The target is a DUF6174 domain-containing protein from Deinococcus.

Target sequence: MRPDFTALKAQLTRACAQWNARRPASYTYDLRQIAAPVLFPETRVTVVGGRVTRTDLLPGQQGDPNPLAAQTIDARFDELFQTLQRQSRAACPDVQVSFDPALGYPTRVYSGMGDGGIADGFGEWSIRNFTPLK

Starting nanobody, numbered sequentially along the chain: QVQLVESGGGLVQPGGSLRLSCVDSRSISNYRFLNWYRQAPGKERELVAALNRNGRTAYADSVKGRFTISRDNAKNTVYLQMRDLKPEDTAVYYCNLSYSFFAPDGPWGQGTQVTVSS

The two are predicted to dock like this:
Amino acid sequence: MRPDFTALKAQLTRACAQWNARRPASYTYDLRQIAAPVLFPETRVTVVGGRVTRTDLLPGQQGDPNPLAAQTIDARFDELFQTLQRQSRAACPDVQVSFDPALGYPTRVYSGMGDGGIADGFGEWSIRNFTPLK
Amino acid sequence: QVQLVESGGGLVQPGGSLRLSCVDSRSISNYRFLNWYRQAPGKERELVAALNRNGRTAYADSVKGRFTISRDNAKNTVYLQMRDLKPEDTAVYYCNLSYSFFAPDGPWGQGTQVTVSS
Repeated sequence: MRPDFTALKAQLTRACAQWNARRPASYTYDLRQIAAPVLFPETRVTVVGGRVTRTDLLPGQQGDPNPLAAQTIDARFDELFQTLQRQSRAACPDVQVSFDPALGYPTRVYSGMGDGGIADGFGEWSIRNFTPLK
Repeated sequence: QVQLVESGGGLVQPGGSLRLSCVDSRSISNYRFLNWYRQAPGKERELVAALNRNGRTAYADSVKGRFTISRDNAKNTVYLQMRDLKPEDTAVYYCNLSYSFFAPDGPWGQGTQVTVSS
């Protein structure tokens, strides 16, 4: 069944408005990401004053972090908008999004085969352990 | 309702092989992923292998090159072929169906024990 992209874009707009109203200037989050067949090590992203200042592999993780993991939540909203635009033009779209109910930031984005912004197959990223910093 | 039954576990020496099976008595076509997870004593359950409905796979780094996930749609069965087993592979292995790669949001099997010891 084809996703309702009008509803998805409206949901994204509401989530972005919620984030803009409540966002902390500084925070950390833990990123899990696959761009099949590459499963990236889980990474903590630190944002201070609206800029990414460091990324760290979580304990027990090995390998090279995704160099594109260093993004603010604002940049992740922009990326999600582009993903929905590409999926809306695809012949066989397959996309799923979830948002944090309190702050609005995207918590999980899945995109299926045919998304030109992701490696062959499918992509998913998710955010855990979002933590505002003082 | 979906019922997943794992089998094929057992005791094996280091370097040995096992093939795990997971049978679903109903259709598994609605889920994006067919997964194997494992849980060692005192540790959290971790993803071992995933297979999406287009045949694309993903593996944990610790098992790449040694484990292979596959399926037989005619039998509604998912397999995990394990080769070159190591003591670190000792765990209860679970099959799982999911819509999300990072969240095992569908049904689980009961698990099958794999023990690798000399």

All structures and binding changes described here are computed predictions, not laboratory measurements.

## Variant 1: A58S

The interface after A58S is predicted to be less stable than that of the starting design, our first reference. Binder A58, in CDR2, only grazes target I34, and the serine variant has no reliable pose. A hydroxyl may be unwelcome beside a hydrophobic side chain, but so faint a contact explains little.

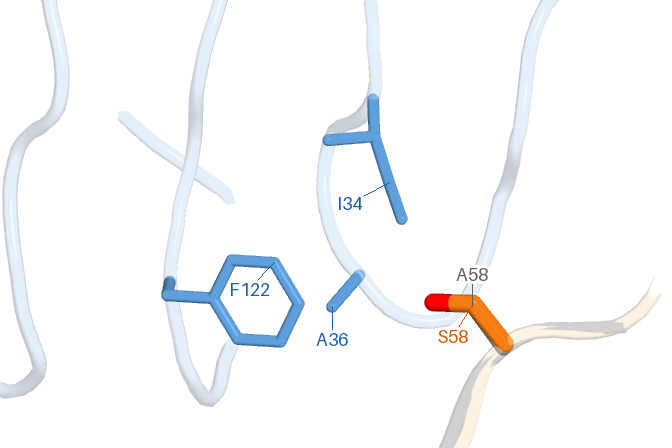
A58S overlaid on the reference pose near target I34, A36 and F122, with the old side chain gray, the new one orange and target residues blue. These views use one predicted model apiece and draw its polar contacts as dashes; the description keeps to bonds found in a majority of the models.

## Variant 2: R56Q

The binder with R56Q is expected to bind more avidly than the reference. Arginine and glutamine at this CDR2 position both pack against target G121 and F122, so the contacts do not explain the gain. The arginine forms no salt bridge, and a shorter, neutral side chain may be easier to accommodate. R56Q is carried forward.

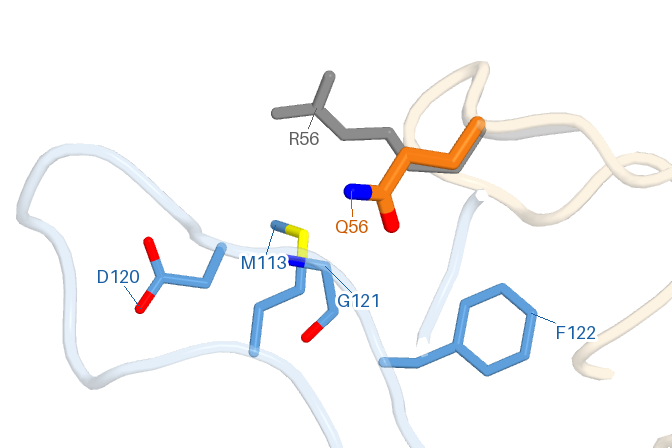
R56Q beside target D120, G121 and F122.

## Variant 3: F33Y+Y59S

Incorporating F33Y+Y59S is predicted to reduce affinity sharply. Binder F33, in CDR1, lies against the aromatic target residues Y110 and F122, while Y59 in CDR2 brushes target L39. The variant adds a hydroxyl to one ring and removes the other ring altogether. It cannot be placed with confidence, and we cannot separate the two effects.

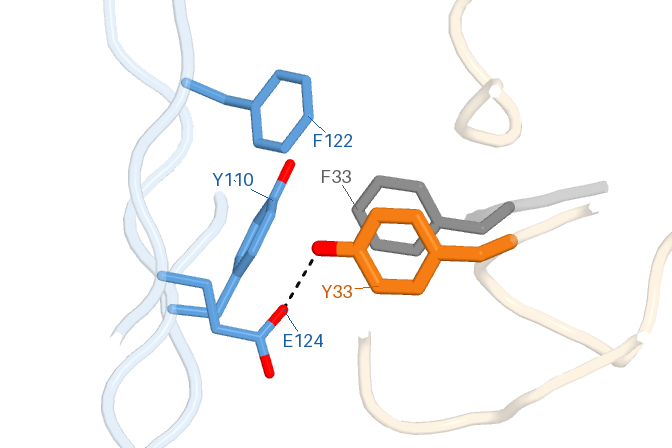
F33Y with target Y110, F122 and E124.

## Variant 4: F33Y+N52S

In the model, F33Y+N52S greatly weakens the interface. Binder F33 and the CDR2 residue N52 both rest on target F122, so two neighbors of one ring change together, and no dependable pose emerges. F33Y is shared with the previous variant, but neither tests it alone.

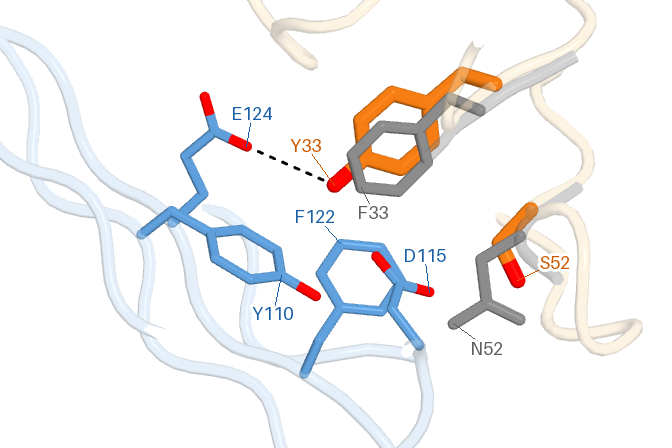
F33Y+N52S with target Y110, F122 and E124.

## Variant 5: R32Y+Q56G

The modelled interface after R32Y+Q56G is less stable. Binder R32, in CDR1, forms a salt bridge with target D94, hydrogen-bonds to Q96 and packs on Y110. Tyrosine cannot supply the charge, and glycine removes the side chain that meets target G121 and F122. Either loss could matter, and the new pose is uncertain.

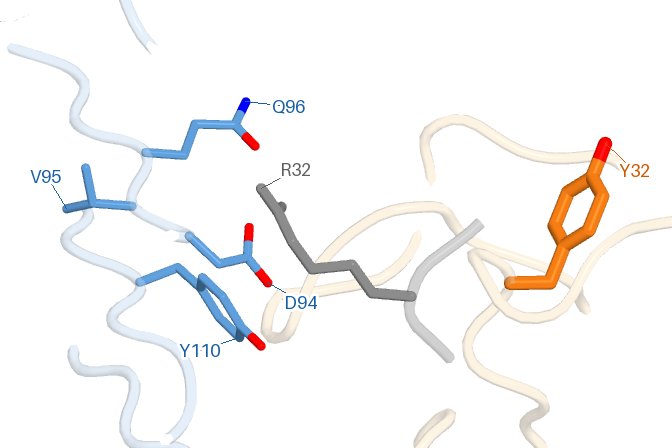
R32Y overlaid on the reference pose near target D94, Q96 and Y110.

## Variant 6: R32M

The binder with R32M is predicted to bind less avidly than the reference. Methionine keeps a long, flexible side chain but offers neither a charge for target D94 nor a hydrogen-bond donor for Q96. No convincing pose results, which suggests that arginine's charged tip matters here.

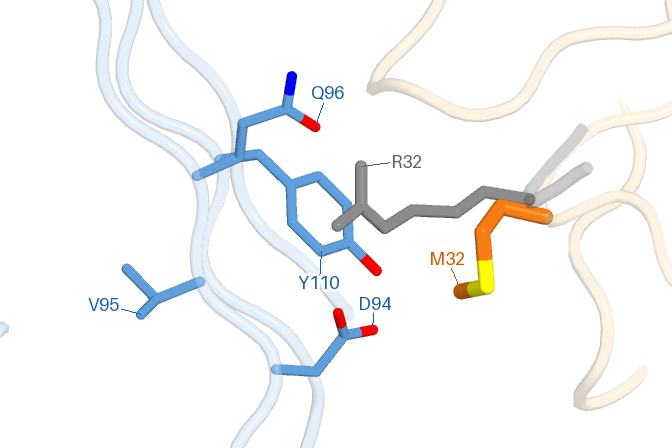
R32M overlaid on the reference pose near target D94, Q96 and Y110.

## Variant 7: Y59L+F102Y

Incorporating Y59L+F102Y is expected to lower affinity substantially. Binder Y59 has only marginal contact with target L39. Binder F102, in CDR3, is far more engaged: its backbone hydrogen-bonds to target R32 and E124, and it packs against both, as well as Q33, I34, L39 and S126. That makes F102Y the likelier cause, though the variant has no reliable pose and does not isolate it.

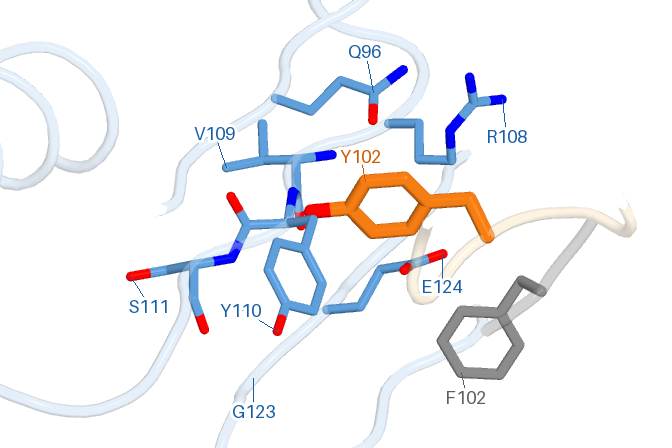
F102Y overlaid on the reference pose near target R108, Y110 and E124.

## Variant 8: N52S+Y99P

The prediction is that N52S+Y99P strengthens the interface. Binder S52 packs on target F122, as the asparagine did. In CDR3, Y99 skimmed target Q96, whereas P99 lightly touches R108 and E124.

The larger change is a shift of the whole pose. Binder framework residue E44 gains a salt bridge with target R128, while binder L47 and A58 now pack on target L39 and I34, respectively. In exchange, binder R32 loses its hydrogen bond to Q96, and binder S100 and F101 lose their packing on target R108 and L39. Proline may restrict CDR3 to a shape that suits this pose, but neither substitution can take sole credit. Both enter the reference.

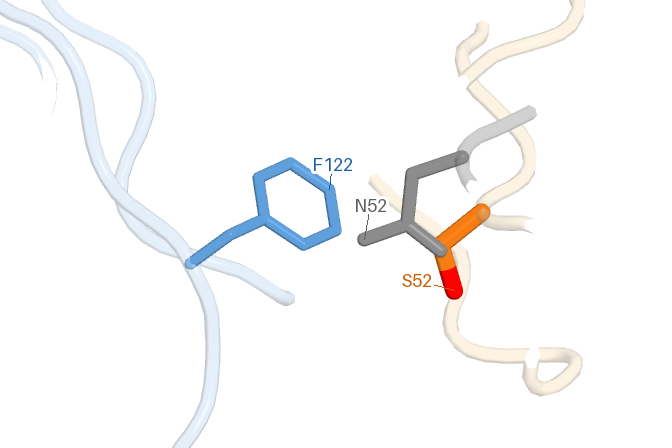
N52S beside target F122.

## Variant 9: F102Y

The interface after F102Y alone is predicted to be far less stable. In the shifted pose, binder F102 keeps its backbone hydrogen bond to target R32 and its broad packing, including I34 and L39. Tyrosine adds just a hydroxyl, yet the model finds no trustworthy pose. The site may lack room for it or a partner to satisfy it.

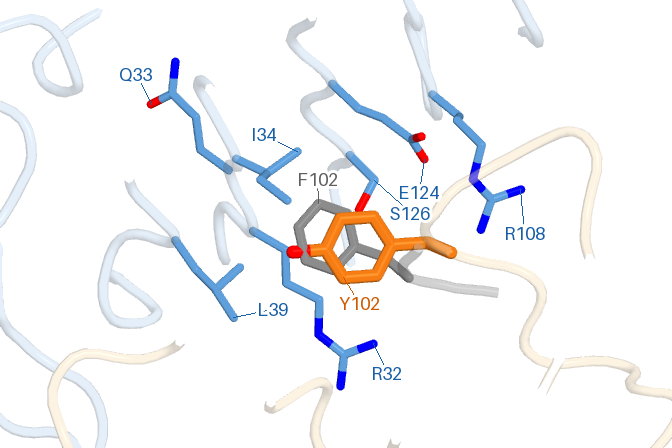
F102Y among target R32, Q33, I34, L39, E124 and S126.

## Variant 10: P99Y+F102Y

The binder with P99Y+F102Y is expected to bind much less avidly than the reference. Restoring the original tyrosine replaces a proline that just reaches target R108 and E124, while the closely packed F102 again gains a hydroxyl. The pose is unresolved. Since F102Y alone gives a large loss, we learn little about position 99.

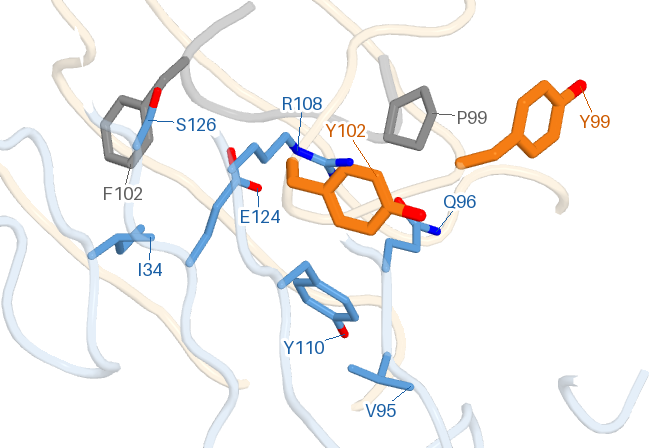
P99Y+F102Y overlaid on the reference pose near target I34, R108 and E124.

## Variant 11: T57V+Y59S

Incorporating T57V+Y59S is predicted to boost affinity. Binder position 57, in CDR2, touches target A36 and P37 only lightly before and after. Position 59 now makes backbone-to-backbone hydrogen bonds with target P37 and L39, which tyrosine and serine both support.

Valine is a nonpolar near-copy of threonine and may suit this hydrophobic loop, but the unchanged contacts do not settle the cause. Y59S was part of a predicted loss in variant 3, so its partners and background may matter. This pair is carried forward.

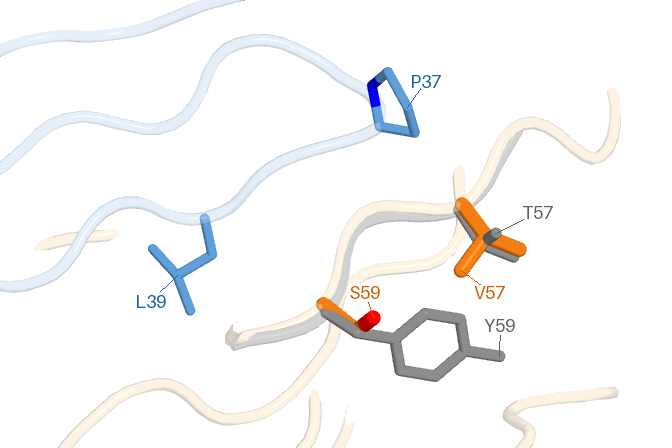
T57V+Y59S beside target P37 and L39.

## Variant 12: R32K+F102G

As modelled, R32K+F102G severely weakens the interface. Lysine keeps the positive charge with which binder R32 pairs with target D94, whereas glycine removes the entire ring that lies against target I34, L39 and their neighbors. The pose is undetermined. Lost packing is a plausible cause, so we cannot judge lysine from this variant.

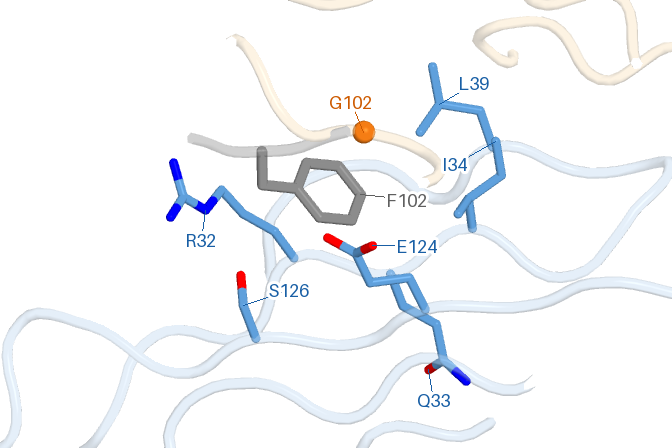
F102G overlaid on the reference pose near target R32, I34, L39 and E124.

## Variant 13: F33Y

The interface after F33Y is predicted to be about as stable as before. Binder Y33 retains the packing on target Y110 and F122 and adds a hydrogen bond to Y110. Elsewhere, binder P99 loses a backbone hydrogen bond to target R108, which may offset the gain.

This binder already contains S52 and S59, each of which accompanied F33Y in a large predicted loss. Tolerance therefore seems to depend on the rest of the design. The reference keeps F33.

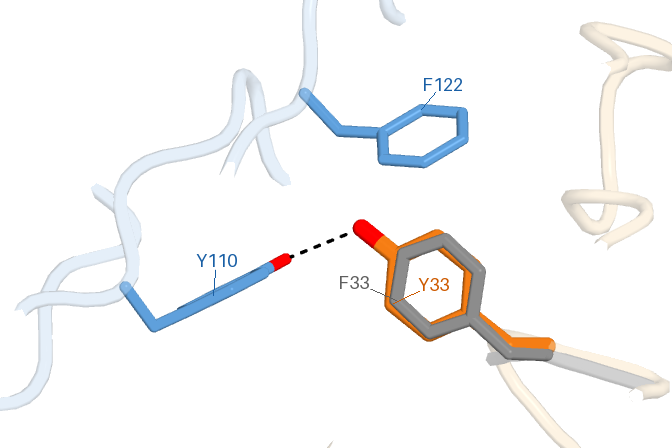
F33Y against target Y110 and F122.

## Variant 14: R32Y

The binder with R32Y is predicted to bind far less avidly than the reference. The salt bridge to target D94 is now binder R32's one steady contact. Tyrosine cannot form it, and no credible pose remains. Together with R32M, this points to a need for positive charge.

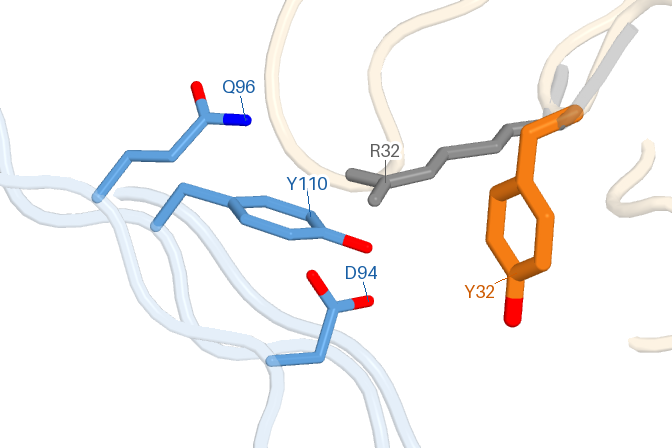
R32Y overlaid on the reference pose near target D94, Q96 and Y110.

## Variant 15: N54S+F102N

Incorporating N54S+F102N is expected to reduce affinity markedly. Binder N54, in CDR2, has no persistent target contact at this stage. At position 102, a small polar amide replaces the ring beside target I34 and L39. The variant cannot be confidently placed, and lost hydrophobic packing is the likelier, though unisolated, cause.

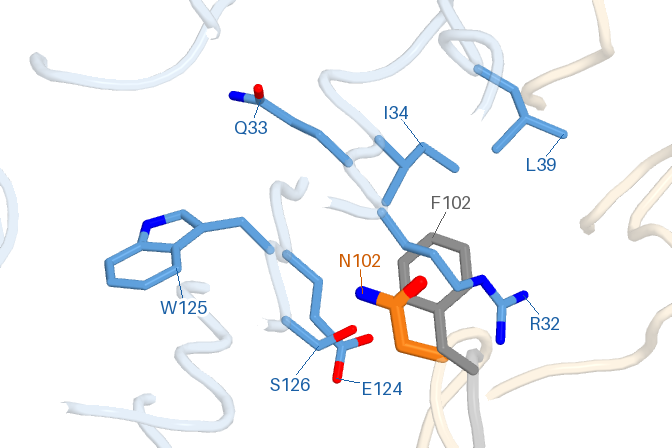
F102N among target R32, Q33, I34, L39, E124 and S126.

## Variant 16: F101L+F102Y

In the model, F101L+F102Y weakens the interface considerably. Binder F101, in CDR3, packs on target I34, Y110, F122 and E124, and its backbone hydrogen-bonds to E124. Leucine stays hydrophobic but gives up the flat aromatic face. The pose is unreliable, and F102Y could account for the loss by itself, so the effect of leucine remains open.

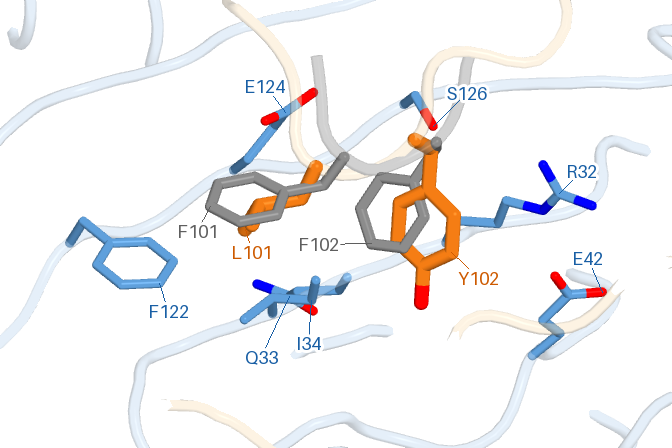
F101L+F102Y among target I34, F122, E124 and S126.

## What the predictions favor

The best design is variant 11, carrying N52S+R56Q+T57V+Y59S+Y99P. It is predicted to bind far better than the starting nanobody, with moderate confidence in the modelled interface.

Final sequence: QVQLVESGGGLVQPGGSLRLSCVDSRSISNYRFLNWYRQAPGKERELVAALSRNGQVASADSVKGRFTISRDNAKNTVYLQMRDLKPEDTAVYYCNLSPSFFAPDGPWGQGTQVTVSS

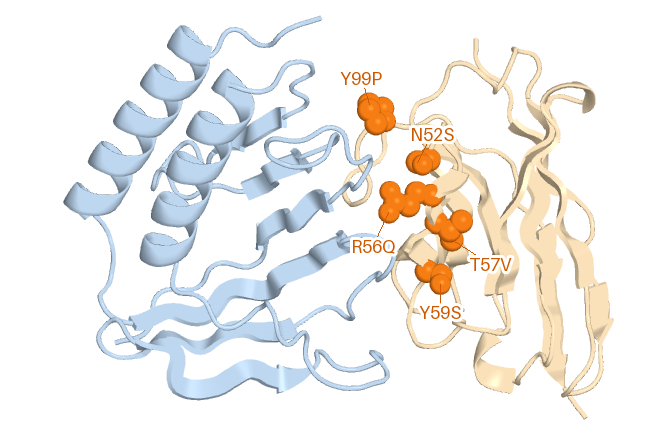
The final complex, with the target pale blue, the binder pale orange and the side chains that differ from the start as orange spheres.

The predictions favor an aromatic core on the binder. F102 lies against target I34, L39 and the surrounding strand residues, while F101 and F33 cover target Y110 and F122. Backbone hydrogen bonds from binder P99, F101 and F102 hold CDR3 to the target's strands. Around this core, binder R32 pairs with target D94, and binder E44 with target R128.

In CDR2, they favor compact, uncharged side chains: S52 and Q56 against target F122, A58 against I34, A36 and P37, and S59, whose backbone bonds to the target loop. Framework residues L47 and A60 add hydrophobic packing on target L39. Binder S52 and P99 are supported only as a pair, as are V57 and S59.

The changes to avoid are removing the charge at binder position 32, putting serine at 58 (tested only in the starting design), and above all replacing F102. Every variant that alters F102 is predicted to bind far worse, even when the only change is an added hydroxyl.